Tuning a helical minibinder against a HEAT repeat protein

The target is a HEAT repeat domain-containing protein from Sphingobacteriaceae, possibly just one domain of it.

Target sequence: MKDNDLKTYRQMLDALQFKELEYALGKLSFGDRKDAIHLLAYNSDTDESNLTIYTFLQSLLYKHESVEVHFFASQVMAFTLNHVDKAELIGLFHALRASELDPQDADILEYLLYFNHIPEKLLGDGKAIEIAKQVILKKPESKAAQLTLAKLAYK

Starting design, 64 residues: MSKIEKFAELIIDRRRKRFSDEVRKILKENKEELYKAINSREGLSEIINFAVELLEELEEEEEK

Every structure here, and every effect on binding, is a computed prediction rather than a measurement.

The binder lays three helices against the target. In helix 1, R14 reaches the target's loop around H83, while R15 pairs with target E88 and E120. Helix 2 runs along the target from K34 to D47. In helix 3, R41 meets the acidic target residues E68, D105 and D107, while L44 and I48 cover the target's aromatic patch of F71, F79, Y111 and Y114. Farther along, V52, L55 and E56 gather around target H117.

Each step makes replacements in the best binder so far, called the parent.

1. Under evaluation is R14->Q/Y35->L/K36->D/V52->L, and the result is predicted to bind far more loosely than the parent. Q14 hydrogen-bonds to the target's backbone but gives up arginine's packing against target Y42 and its bond to H83. In helix 2, L35 still touches target H38 and L39, while D36 puts a negative charge beside target D35. L52 trades target L147 for Y114. Repulsion may contribute, though no single replacement can be blamed.

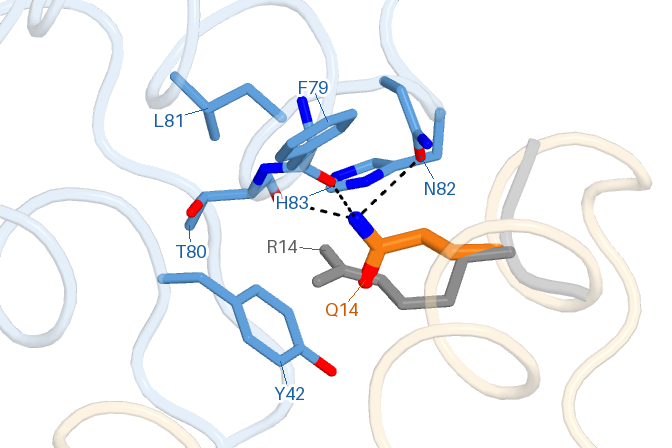
R14->Q near target Y42, T80, N82 and H83, with the old side chain gray, the new one orange and target residues blue. Only one of the repeated predictions is pictured each time, with dashes for its possible hydrogen bonds; a bond that most other predictions lack is treated as absent in the text.

2. Let's talk about R14->K/E32->L/S45->D. It badly hurts predicted binding, and the variant cannot be placed reliably on the target. In the parent, R14 hydrogen-bonds to target T80 and H83, E32 to the backbone of target M1, and S45 to target E110 and K139. An aspartate next to that glutamate could be repelled, but this is only an inference.

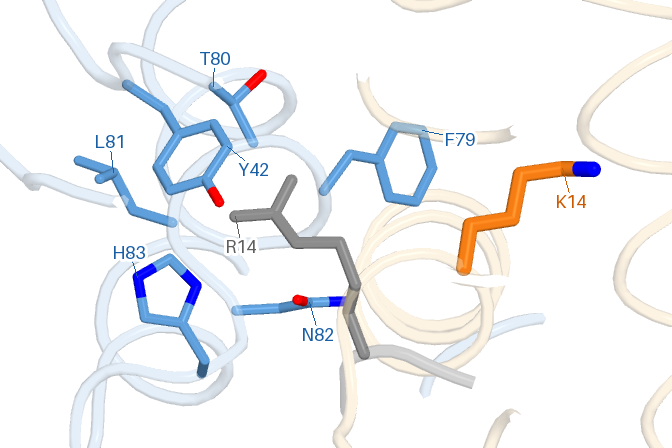
R14->K near target Y42, T80 and H83, with the variant laid onto the parent's pose.

3. With V52->A/E53->D/L55->A, binding drops in the prediction. These replacements all shorten side chains on helix 3. A52 keeps target H117 but loses A144 and L147, and D53 drops the salt bridge to target K143. A55 only grazes target H117, where leucine also covered Y114 and I118. Burying less nonpolar surface is a plausible cost.

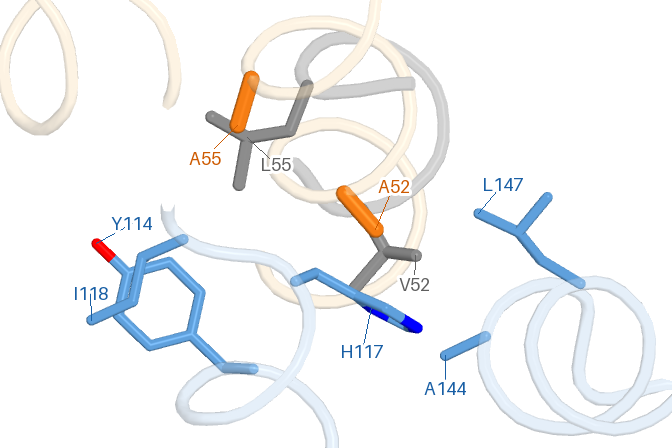
V52->A and L55->A with target Y114, H117, I118, A144 and L147.

4. Here the binder carries K31->E, which is predicted to outperform the parent. This helix 2 position still rests against target L39, but exchanges a salt bridge with target D45 for a hydrogen bond to S44. Binder K28 now pairs with target D45, and binder R24 gains a bond to the backbone of target S44. The benefit seems to come from a better arrangement of polar contacts along this target loop. E31 is carried forward.

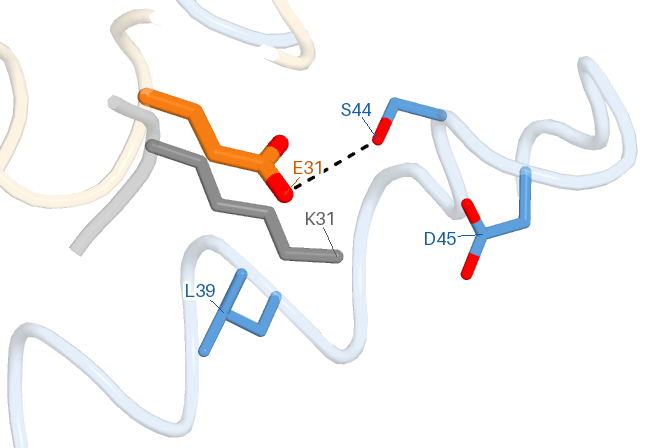
K31->E with target L39, S44 and D45.

5. The verdict on R15->H/E31->Q/E56->A: it seems to hurt modelled binding. H15 hydrogen-bonds to target E88, in place of arginine's salt bridges to E88 and E120, and binder R14 switches partners. Q31 keeps target L39 and S44. A56 loses its hold on target H117 and K151 entirely, which may account for part of the decline.

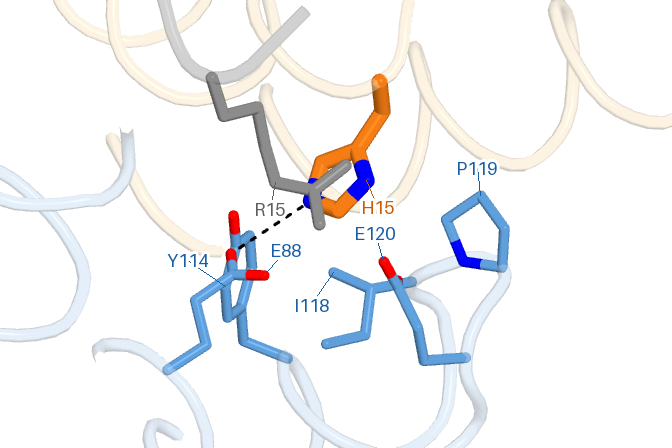
R15->H near target E88, I118, P119 and E120, with the parent laid onto the new pose.

6. Now R18->E/R41->A/I48->A/N49->F is evaluated, and it yields a far looser predicted binder with no dependable pose. Loop residue R18 hardly meets the target in the parent, but the others are well engaged. R41 pairs with the acidic cluster, I48 sits on the aromatic patch, and N49 hydrogen-bonds to target E110, S142 and the backbone of K143 and A144. Changing them together probably undermines helix 3's grip.

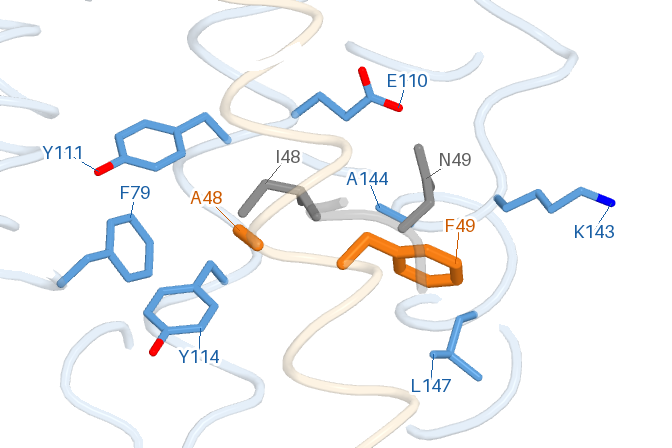
N49->F and I48->A with target F79, E110, Y111, Y114, K143 and A144.

7. Consider I11->Y/R41->E/E56->Q. It greatly weakens predicted binding. Y11 keeps isoleucine's contacts with target F79 and N82. E41, however, loses the salt bridges to the acidic cluster and sets a like charge near target D107, while Q56 gives up the bonds to target H117 and K151. The charge reversal is the likeliest culprit, although it is not tested alone.

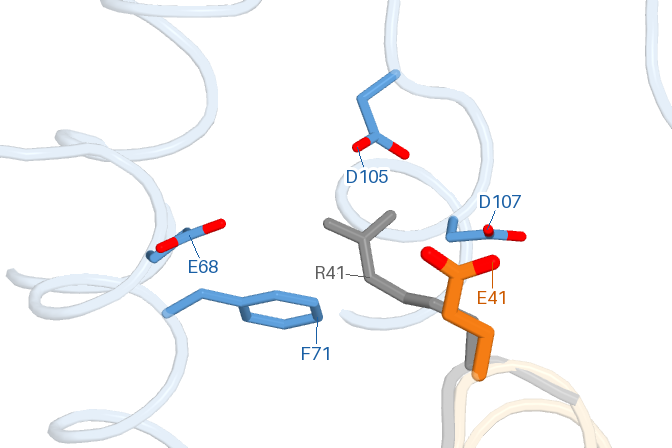
R41->E with target E68, F71, D105 and D107.

8. Try I11->Y/R18->M/R24->M/L55->N, and computed binding falls steeply. No trustworthy pose emerges, so only the parent offers clues. There, I11 touches target F79 and R18 brushes target H83. Methionine cannot reproduce R24's salt bridge to target D47, and a polar asparagine seems a poor substitute for L55 against target Y114, H117 and I118.

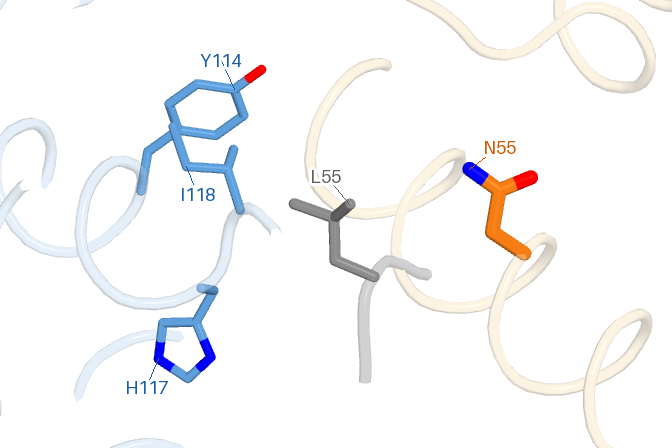
L55->N near target Y114, H117 and I118, with the variant laid onto the parent's pose.

9. This version carries F19->L/R24->N/R41->H/A51->M and is predicted to fall far short of the parent. In the binder's loop, L19 shifts from target D47 to Y42, while N24 loses target S44 and D47. H41 keeps only a hydrogen bond to target D107 where arginine engaged the whole acidic cluster. M51 adds packing against target F79, but the lost salt bridges probably outweigh any benefit.

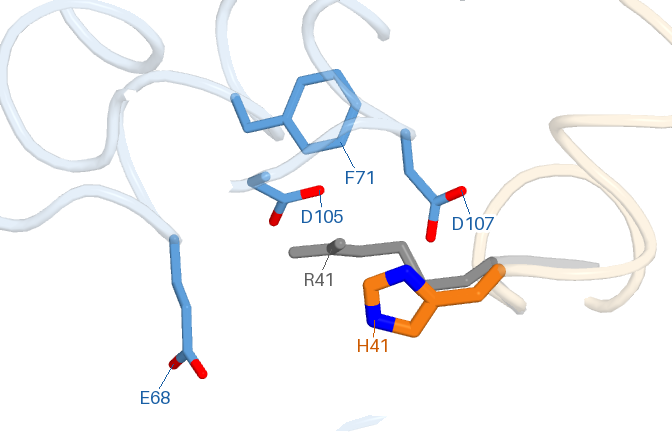
R41->H with target E68, F71, D105 and D107.

10. A note on R16->Y/R24->K/L27->V/L44->F: it seems to help predicted binding. Y16 gives helix 1 a new contact with target P119. K24 keeps the salt bridge to target D47, while V27 lets go of target Y42. F44 meets the same target residues as leucine (F71, Q75, F79 and Y111), and binder I38 gains contact with target Q75. A ring may fill this aromatic site better, but the credit belongs to the set, which joins the parent.

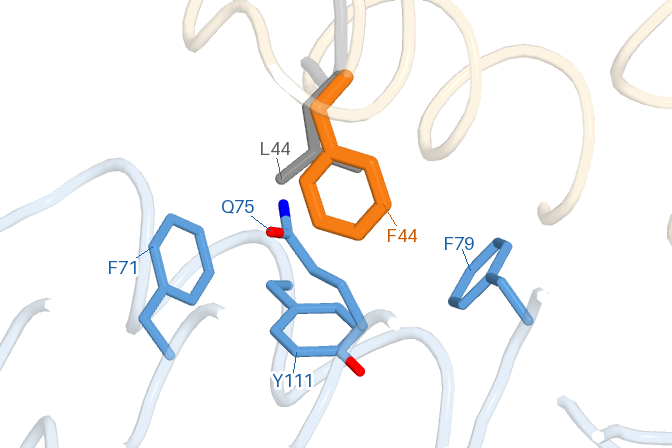
L44->F with target F71, Q75, F79 and Y111.

11. The candidate is Y35->H/N39->W/I47->W/E56->N, and it is expected to bind much more loosely than the parent. H35 leaves target H38, L39 and T80 for D35. W39 loses asparagine's hydrogen bonds to target D35 and H38, and N56 reduces the salt bridge with target K151 to a hydrogen bond. W47 does settle against target F79, apparently without making up for these losses.

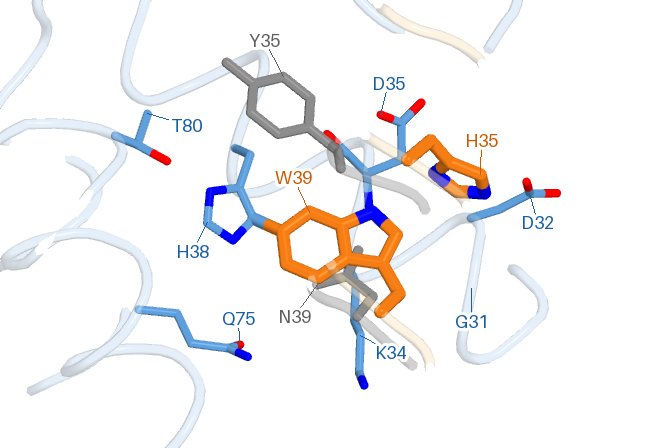
N39->W and Y35->H with target K34, D35, H38, Q75 and T80.

12. Let's turn to R15->P/Y35->H/E56->R. It hurts modelled binding. P15 loses all of arginine's contacts, and proline may also distort helix 1. H35 holds target H38 and L39 but not T80. R56 still bonds to target H117, yet brings a positive charge near target K151, where glutamate formed a salt bridge.

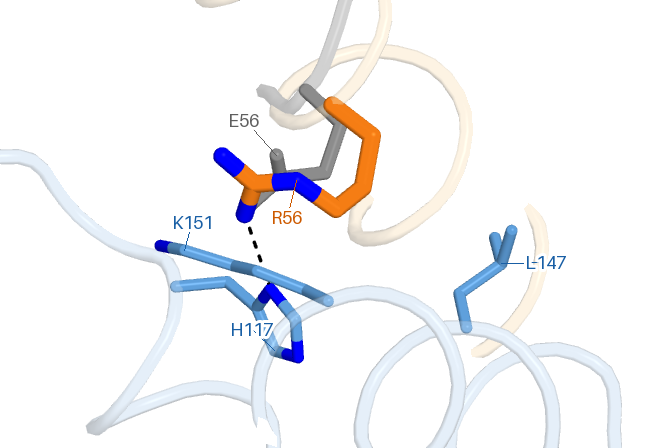
E56->R with target H117, L147 and K151.

13. With E59->Y, predicted binding holds about steady. Near the end of helix 3, glutamate pairs with target K151, whereas tyrosine only skims it. That salt bridge appears dispensable, perhaps because binder E56 already pairs with the same lysine. The parent keeps E59.

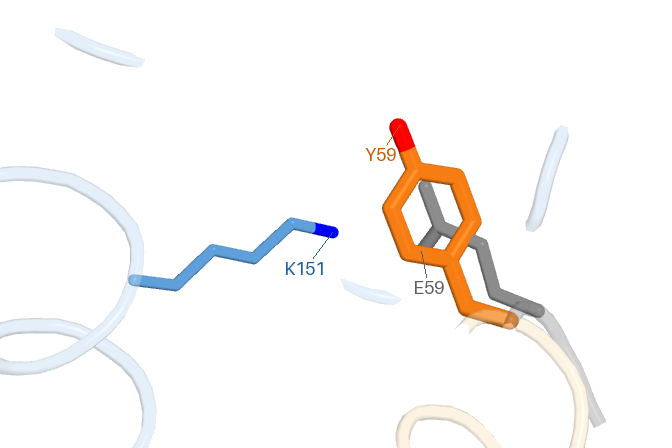
E59->Y beside target K151.

14. Here the binder carries I12->F/K28->R/Y35->Q, which is predicted to underperform the parent by a wide margin. F12 finds no stable partner, though isoleucine had little contact to lose. R28 keeps lysine's charge but not its contacts with target S44 and D45. Q35 only brushes the target where tyrosine lay against H38, L39 and T80. A loosened helix 2 is a reasonable explanation.

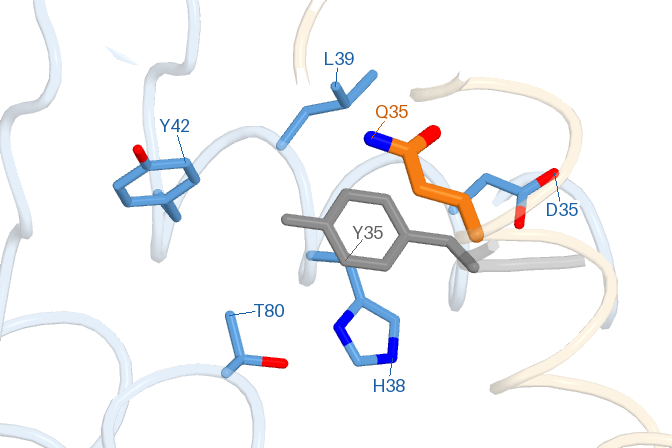
Y35->Q with target D35, H38, L39, Y42 and T80.

15. The call on A51->R: it seems to hurt predicted binding. Arginine keeps this helix 3 position against target Y114, adds a hydrogen bond to it and reaches target F79, so the contacts alone do not explain the decline. One possibility is that tucking a charge among these rings costs more than the new contacts repay.

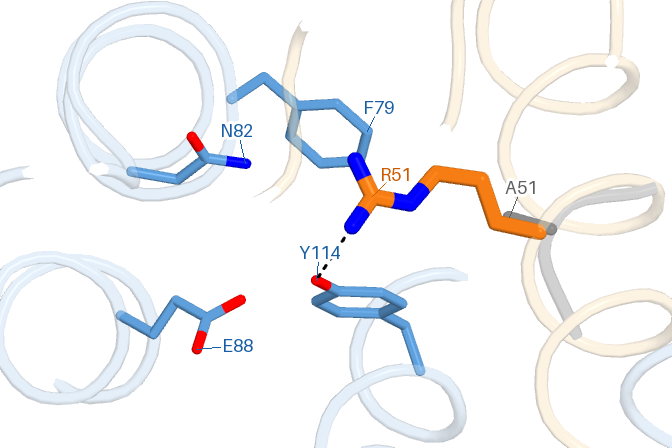
A51->R with target F79, N82, E88 and Y114.

16. Up for evaluation is R15->H/S20->L/F44->L/L55->F, which gives a far looser predicted binder. H15 turns the salt bridges with target E88 and E120 into hydrogen bonds, and loop residue L20 stays off the interface. L44 keeps the same neighbors, but binder I38 loses target Q75, reversing a gain from step 10. F55 adds target P119. These modest shifts do not clearly explain so large a drop.

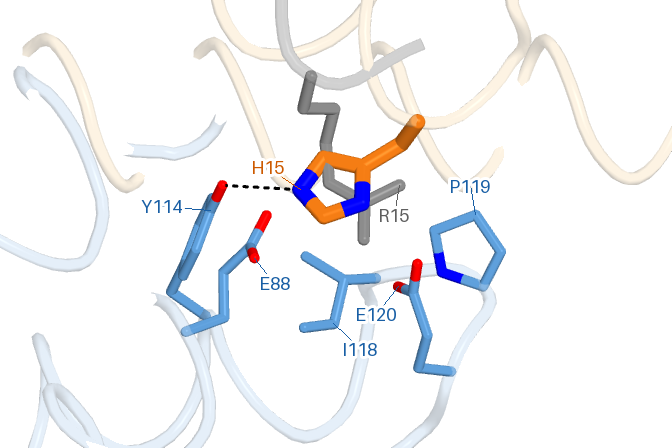
R15->H near target E88, I118, P119 and E120, with the parent laid onto the new pose.

17. Let's look at R15->N/K17->E/N39->E/E53->D. It weakens predicted binding. N15 and E17 disengage, costing helix 1 its salt bridges to target E88, E120 and D85. E39 faces target D35 with a like charge where asparagine offered a hydrogen bond. D53 retains target K143 and L147, so the trouble more likely lies along the target's acidic surfaces.

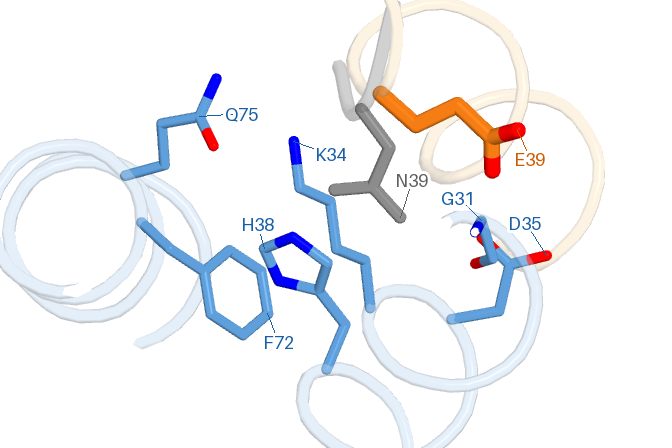
N39->E with target G31, K34, D35 and H38.

18. Try R14->K/R15->H/A51->I, and predicted binding rises. K14 hydrogen-bonds to target N82, H83 and the backbone of F79 and T80. H15 gives up arginine's salt bridges but bonds to target E120 and the backbone of N82. I51 spans target F79 and Y114, as arginine did in step 15, but without a charge. K14 and H15 each appeared in poorer variants, so the accompanying changes seem to matter. All three replacements are kept.

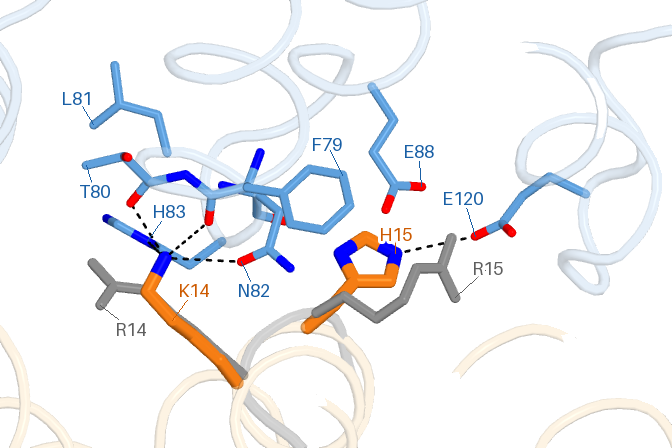
R15->H and R14->K with target F79, T80, N82, H83, E88 and E120.

The best design is the one from step 18, predicted to bind far better than the start and with a confidently modelled interface. It combines R14->K/R15->H/R16->Y/R24->K/L27->V/K31->E/L44->F/A51->I.

Final sequence: MSKIEKFAELIIDKHYKRFSDEVKKIVKENEEELYKAINSREGFSEIINFIVELLEELEEEEEK

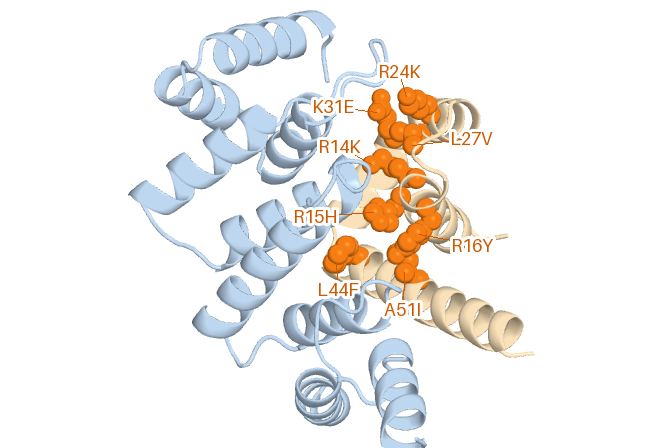
The whole final complex, with the target pale blue, the binder pale orange and side chains that differ from the start as orange spheres.

So what does this target want? On helix 3, the predictions favor nonpolar side chains over the target's aromatic patch, supplied by F44, I48 and I51, with V52 and L55 continuing toward target H117. Polar anchors flank them: R41 in the acidic cluster, S45 and N49 bonding to target E110, and E56 pairing with target K151.

On helix 2, they favor Y35 against target H38 and L39, a neutral hydrogen-bonding N39 beside target D35, and K24, K28 and E31 along the target loop from S44 to D47. E31 is the only gain demonstrated by a lone replacement. On helix 1, the favored combination is K14 and H15 hydrogen-bonding around target N82, with Y16 against target P119.

The predictions argue against arginine at binder position 51, the only setback traced to a single change. With less certainty, because the replacements come in groups, they also argue against removing R41 or Y35, trimming helix 3's nonpolar face, putting acids beside target D35, D107 or E110, and bringing a positive charge up to target K151.